The target was a matrixin family metalloprotease from Weissella confusa, possibly a single domain of it. The site took in the edge of a sheet, neighboring loops and the histidine-rich motif that holds zinc in such enzymes. The binder was a 65-residue miniprotein. All structures and binding outcomes here were computed, not measured.

Target sequence: MKFIKGLAGIITATALLVNTTIVDAATWAYSNLNASETVVAYSADYPAQTAAAAAYWNSLAGTTVVAVTNNQADATVTIEKKDTPAGDADPNVALTYAPNGITDIYPSRIASQGVDLQTVITHELGHSLGLDHDAGSTLMAPAGGQLGGQAHDYQTLKADLASHGRQLDNPAYESANSGASSQASSS

Starting binder: MEDKVRKNEKLKELMDEGGYYLYDYRYVEKNDAYMIFLKRKDDGEKKIYSLSLDGKTVIEIISIQ

Predicted starting complex, target first:
């Protein structure tokens, strides 16, 4: 068994690849980020829910990544209510369009499917931030979402914004990452 | 609306050479532009564009749920 020592060492070093974690960040090629890598959200139809969804992402990020505006002209995404026609068979409770900056919310479909409006709006702002559907996320799951799983979503958001040149450092979530332990000790 | 879309060189090429047809459109006031919804006859592949009112500026759009 003369090769085991050398082969095991090489395989062990390769198996410690942080690359698989980085490659698994569930992001998509589009966003509603501005030049400061910030979403600016406007909603005449859902102002309270938009503010709460922004607060959720900002608390996770440890900084403002979703600003709320009362001026639609400043917004990078407008969140609006859409009516459904009679006989509507489309199941999508919401759709986010990028980069033009529209999120359509379908309250009749939300009600009929028994999902939570606040969670839907929070999920869609994740798409505006550049997050894709993510099987490892409770919030960004493709089949609907639930609030929670912040440690996972923080790592995805951090990777997403880093690809845009914006570094996050939230001590509450950095301690879950081996590279971030030294940063968390300073707070 | 199809006549307006066909004045844009990129969208005309998608329709004439790419096999796409216009199946929907939507004026978006905040962008002062049309969303143009195209579908390919052969396989149903969808493409969305923002088209300026003068027809000169086109930006690809993607939807996600």
């Amino acid at each position: 068994m003369k090769f085991i020592k050398g082969l095991a060492g090489i395989i062990t070093a390769t198996a410690l690849l942080v690359n698989t974690t980085i490659v698994d960040a569930a992001t998509w090629a589009y966003s509603n980020l501005n030049a400061s890598e910030t979403v600016v959200a406007y909603s005449a139809d859902y102002p309270a829910q938009t503010a709460a969804a922004a607060a959720y992402w900002n608390s996770l990020a440890g900084t403002t990544v979703v600003a709320v505006t009362n001026n639609q002209a400043d917004a990078t995404v407008t969140i609006e209510k859409k009516d459904t026609p009679a006989g509507d068979a489309d199941p999508n409770v919401a759709l986010t369009y990028a980069p033009n900056g529209i999120t359509d919310i379908y309250p009749s479909r939300i009600a009929s499917q028994g999902v939570d409006l606040q969670t839907v709006i929070t999920h869609e702002l994740g798409h505006s931030l550049g997050l894709d559907h993510d099987a490892g996320s409770t919030l960004m799951a493709p089949a609907g979402g639930q609030l929670g799983g912040q440690a996972h979503d923080y790592q995805t958001l951090k990777a997403d914004l880093a690809s845009h040149g914006r570094q996050l450092d939230n001590p509450a979530y950095e301690s879950a990452n081996s590279g971030a332990s030294s940063q968390a000790s300073s707070s | 609306m199809e006549d307006k879309v066909r004045k844009n060189e990129k969208l005309k090429e998608l329709m004439d050479e790419g096999g796409y047809y216009l199946y929907d459109y939507r004026y978006v006031e905040k962008n002062d532009a049309y969303m143009i919804f195209l579908k390919r006859k052969d396989d149903g592949e969808k493409k969305i564009y923002s088209l300026s009112l003068d027809g000169k500026t086109v930006i690809e759009i993607i939807s996600i749920q």

## Trial 1: R26K/K30I

On the binder's first strand, R26 formed salt bridges with target E80 and D104, while loop residue K30 lay against target Q72 and T78. For R26K/K30I, the model expected binding to fall. K26 kept E80 but lost D104, and I30 lost T78. Lysine probably could not span two carboxylates as arginine did, though either mutation could have been responsible.

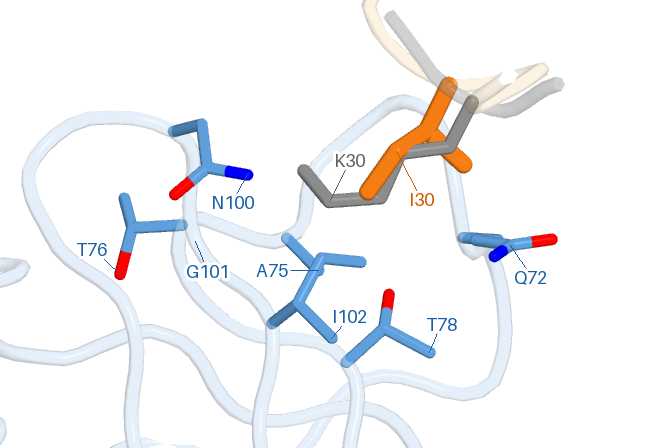
K30I near target Q72 and T78, with the old side chain gray, the new one orange and target residues blue. Here and below, any dashes link polar atoms that lie close in one sampled model; the discussion ignores those that don't recur across predictions.

## Trial 2: Q65T

The binder's C-terminal Q65 hydrogen-bonded to target N92 and, through its backbone, to H123. The predicted verdict on Q65T was neutral. Threonine kept the backbone bond and traded the other for packing on target L95, apparently an even exchange. The starting design remained the current lead.

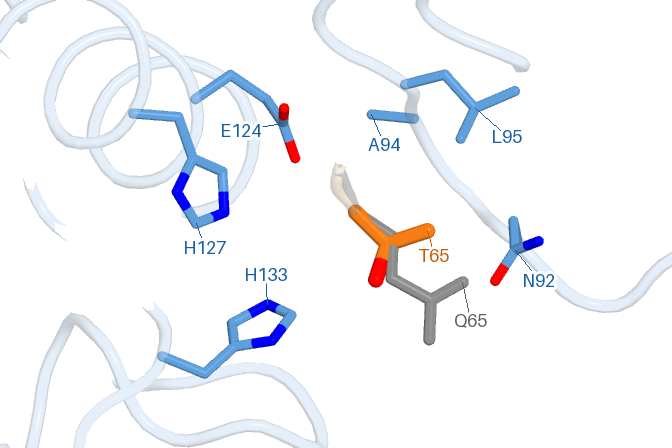
Q65T beside target N92 and L95.

## Trial 3: R26M/K30E/F37S

Besides R26 and K30, this trial changed F37, which grazed target Y97 from the binder's second strand. Introducing R26M/K30E/F37S was predicted to lower binding sharply. No reliable pose emerged. Removing the arginine and adding a carboxylate near an acidic patch may have hurt, as may stripping a large hydrophobe from the sheet.

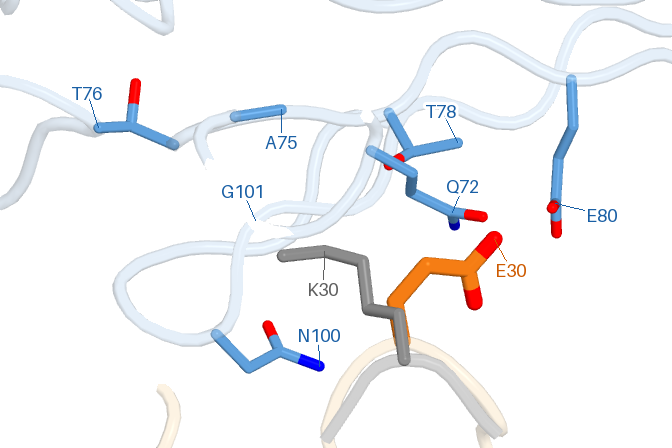
K30E, overlaid on the earlier design's pose, near target Q72, T78 and E80.

## Trial 4: N31F/I61V

Binder loop residue N31 hydrogen-bonded to the backbone of target N100, and I61 rested on target Y97 and N100. When N31F/I61V was evaluated, the computed call was unfavorable. F31 packed against N100 without the hydrogen bond, and the shorter V61 reached only Y97. New hydrogen bonds from binder K30 and S50 seemingly did not compensate.

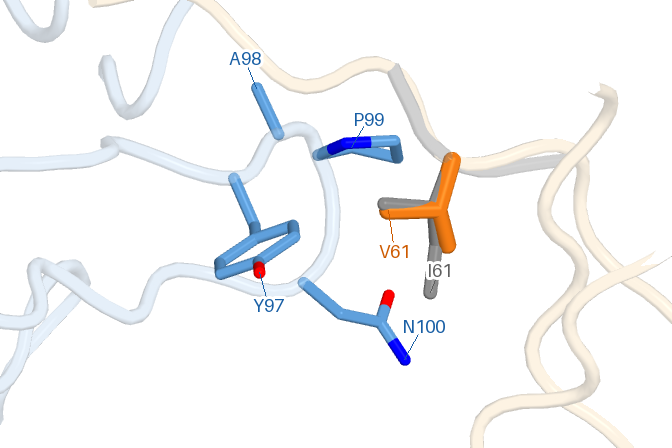
I61V beside target Y97 and N100.

## Trial 5: K30A/I64W/Q65Y

In the binder's tail, I64 sat against target W28, H127 and D132 and paired backbones with T96. It changed along with Q65, by target N92, and K30, by Q72 and T78. K30A/I64W/Q65Y was predicted to underperform the current lead badly. The model could not place it with confidence; two large aromatics may have overcrowded the tail's groove.

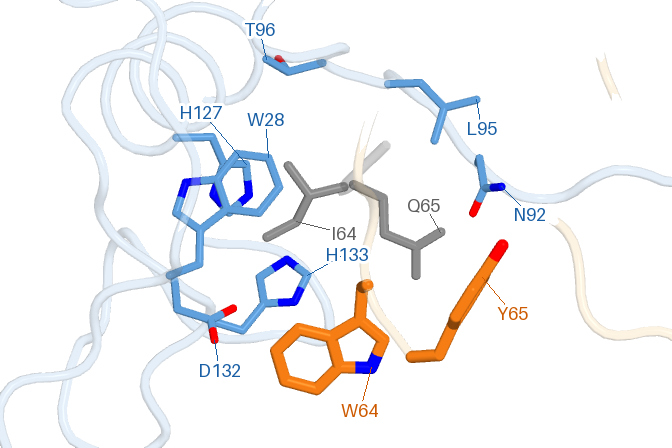
I64W/Q65Y, overlaid on the earlier design's pose, among target W28, N92, H127 and D132.

## Trial 6: I59Q

I59, on the binder's fourth strand, touched target P99. For I59Q, the model expected binding to rise, and it became the current lead. Glutamine touched the same proline, so the contacts did not explain the gain.

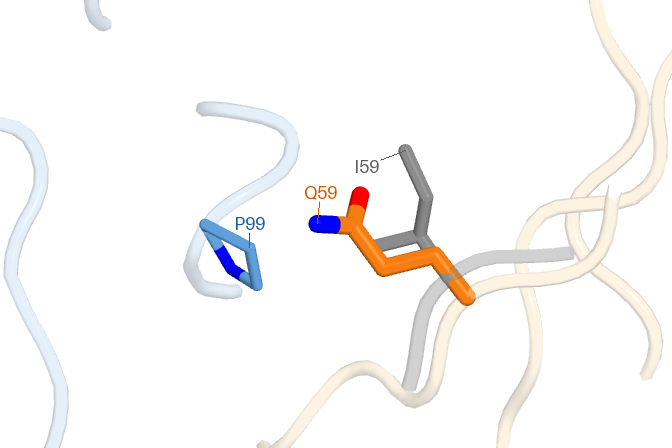
I59Q next to target P99.

## Trial 7: I62P

Binder I62 packed against target W28 and Y30 and made a backbone hydrogen bond with A98. The predicted verdict on I62P was strongly unfavorable. Proline met Y30 and P99 but lost W28 and the A98 bond. Its lack of an amide hydrogen plausibly mattered in this version of the interface.

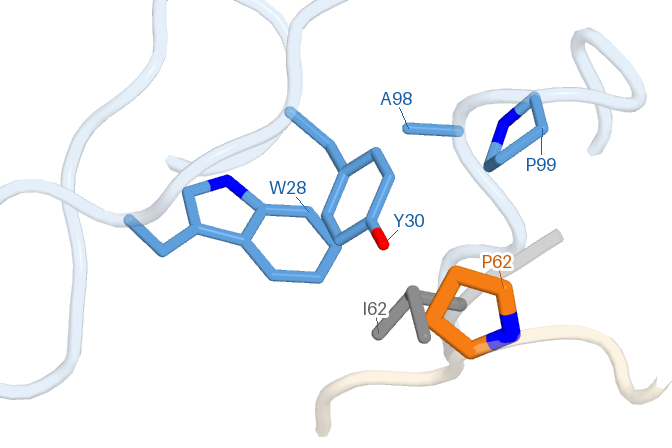
I62P among target W28, Y30, A98 and P99.

## Trial 8: N31V/I62F/Q65S

Binder N31 bonded to the backbone of target N100, I62 met W28, Y30 and A98, and Q65 lay on N92 with backbone bonds to H123 and H127. Introducing N31V/I62F/Q65S was predicted to strengthen binding, and all three were carried forward. V31 made no lasting contact, F62 kept Y30 and A98, and S65 hydrogen-bonded to N92 while keeping H123. Binder I64 also reached target H133. The tail may have seated better, but no single mutation could be credited.

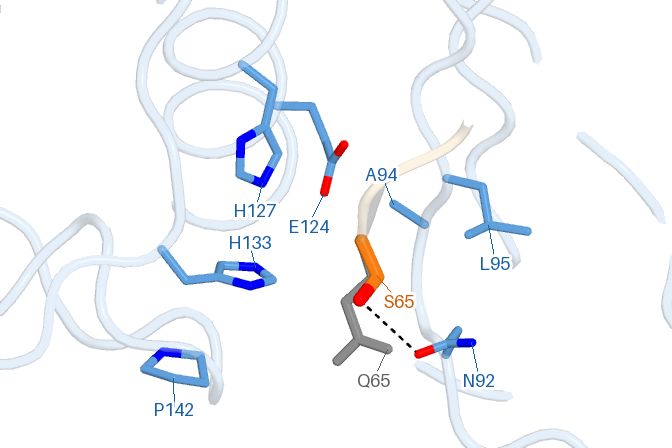
Q65S near target N92, H127 and H133.

## Trial 9: E60I

E60, on the binder's fourth strand, only brushed target A98 and P99. The computed call on E60I was strongly unfavorable. There was no trustworthy pose, and such faint contacts offered no explanation; the glutamate may have served the binder's own structure.

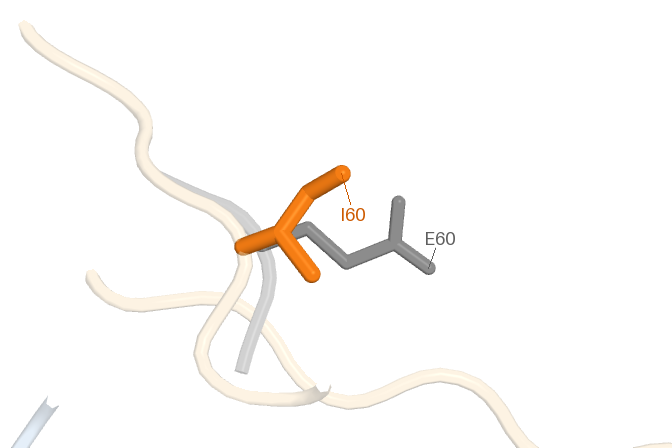
E60I, overlaid on the earlier design's pose, with no target residue close enough to draw.

## Trial 10: M35Q

From the binder's second strand, M35 leaned on target Y97. M35Q was predicted to fall far short of the current lead. Glutamine merely skimmed target Y97, N100 and I102. A polar amide was probably a poor substitute for methionine's pliable, nonpolar surface against the ring.

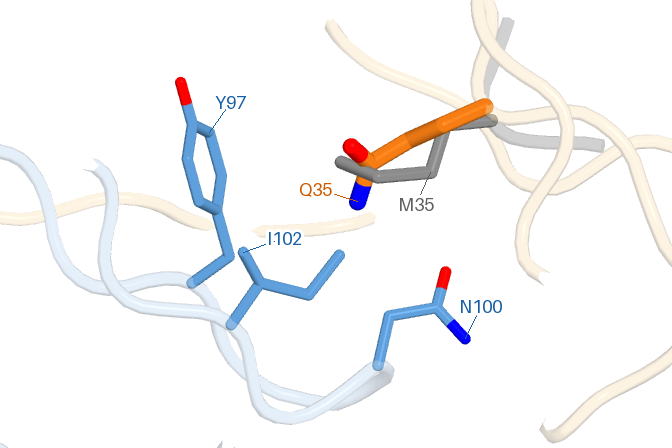
M35Q facing target Y97, N100 and I102.

## Trial 11: S50N/F62P

S50, on the binder's third strand, had no persistent contact, while F62 engaged target Y30 and the A98 backbone. For S50N/F62P, the model expected binding to rise, making this the current lead. N50 hydrogen-bonded to target N100, P62 packed on Y30 and P99, and binder D24 gained a salt bridge with target K82. Proline again gave up the A98 bond, so its effect seemed to depend on its surroundings, perhaps including N50.

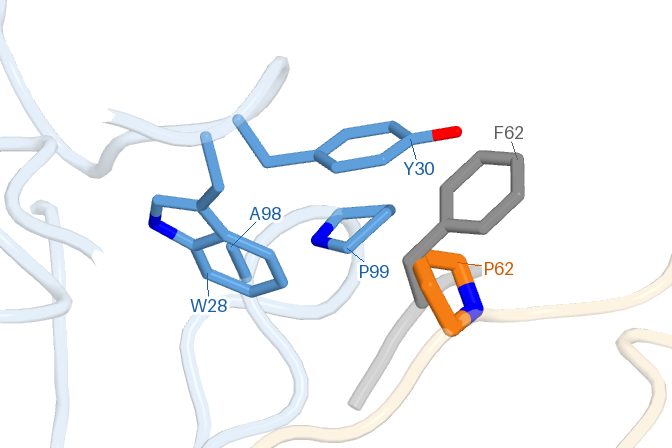
F62P among target W28, Y30, A98 and P99.

## Trial 12: F37I/S65D

Binder F37 now packed on target Y97, and S65 bonded to N92 and H123. The predicted verdict on F37I/S65D was favorable, and both joined the current lead. I37 kept Y97, and D65 kept both hydrogen bonds. Elsewhere, binder Y23 gained hydrogen bonds to target D88 and R109, so the benefit may have come from a small shift in seating.

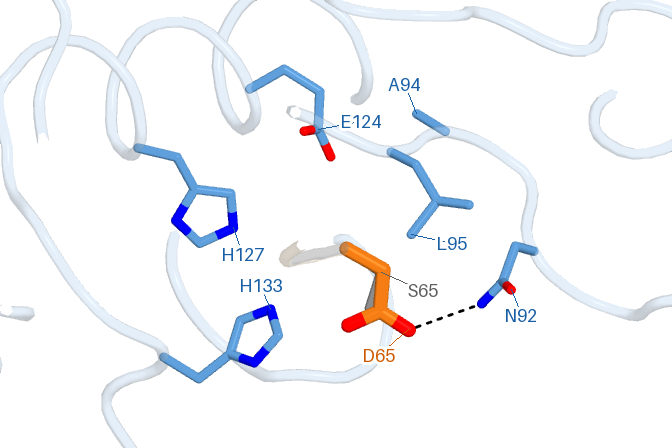
S65D near target N92, H127 and H133.

## Trial 13: I48W/N50S

On the binder's third strand, I48 packed against target Y97 and N50 bonded to N100. Introducing I48W/N50S was predicted to weaken binding greatly. No dependable pose was found. Earlier leads had docked with S50, so crowding of Y97 by tryptophan was the likelier cause, though it was not tested alone.

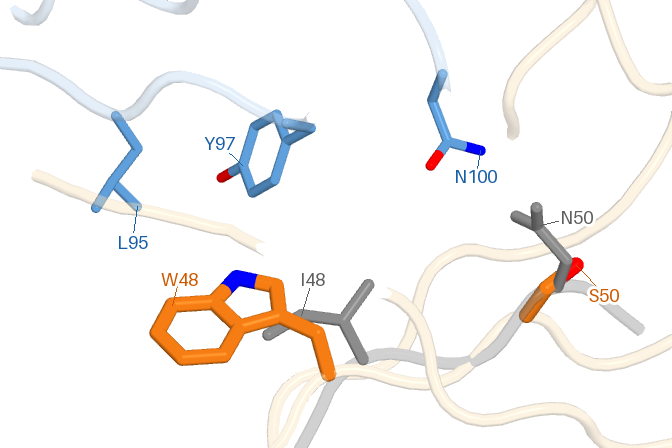
I48W/N50S near target L95, Y97 and N100.

## Trial 14: P62I

Binder P62 by now touched target W28, Y30 and P99. The computed call on P62I was unfavorable. Isoleucine kept both aromatics but lost P99 and did not recover the A98 bond. With that bond absent either way, proline apparently fitted better, reversing the preference of trial 7.

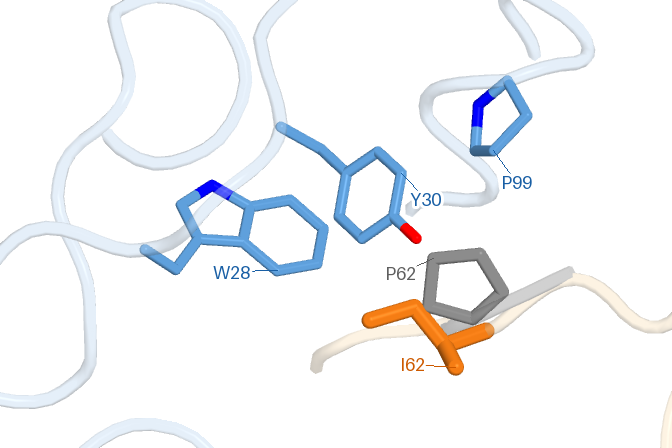
P62I among target W28, Y30 and P99.

## Trial 15: I37T/N50R

Binder I37 lay on target Y97, and N50 bonded to N100. I37T/N50R was predicted to trail the current lead by a wide margin. T37 lost steady contact, while R50 kept the N100 bond and added one to the backbone of target P99. Binder V28 and M35 both came away from N100. Lost nonpolar packing probably outweighed the extra bond, whether threonine's polarity or arginine's bulk was to blame.

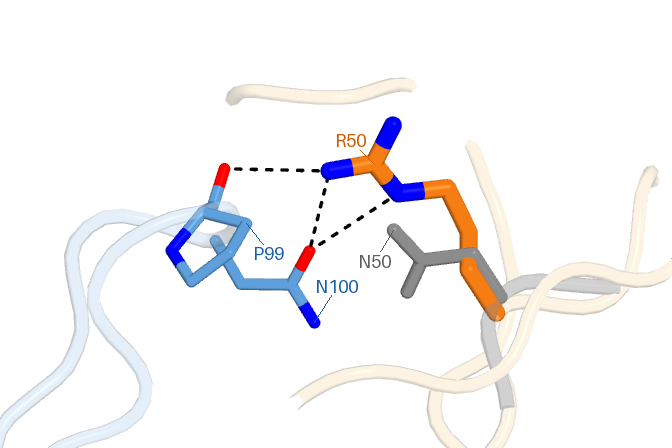
N50R beside target P99 and N100.

## The resulting design

The best design was that of trial 12, carrying N31V/F37I/S50N/I59Q/I62P/Q65D. It had a confidently modelled interface and was predicted to bind far better than the start.

Final binder: MEDKVRKNEKLKELMDEGGYYLYDYRYVEKVDAYMIILKRKDDGEKKIYNLSLDGKTVQEIPSID

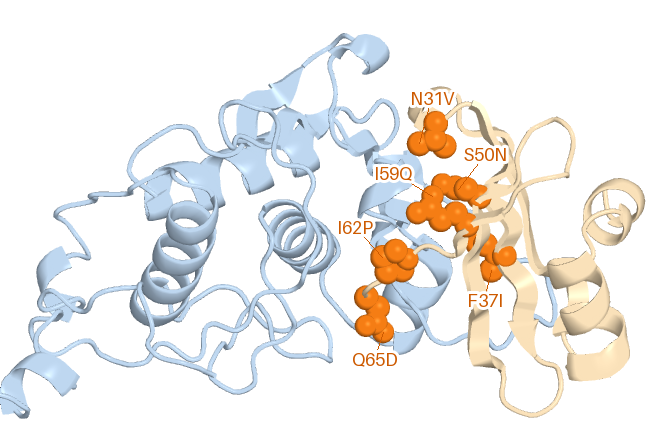
The whole final complex, with the target pale blue, the binder pale orange and side chains that differ from the start as orange spheres.

## What this target wants

The predictions favored nonpolar cover for target Y97 from binder M35, I37 and I48. Variants with polar residues at 35 or 37, or tryptophan at 48, fared badly, although only M35Q was tested alone.

Around that core, they favored R26 bridging target E80 and D104, and N50 bonding to target N100. In the final model, binder K39 and K46 also met the acidic D88/D90 loop, D24 paired with target K82, and Y23 bonded to target D88 and R109; these four binder positions were never varied.

In the tail, they favored keeping I64 against target W28 and H127, with its backbone paired to T96, and a modest polar residue at 65 near target N92. Proline suited position 62 only in the later designs, while glutamine at 59 and glutamate at 60 were each preferred to isoleucine for unclear reasons. They argued against paired bulky aromatics at the C-terminus, and against assuming that a residue with little target contact is free to change.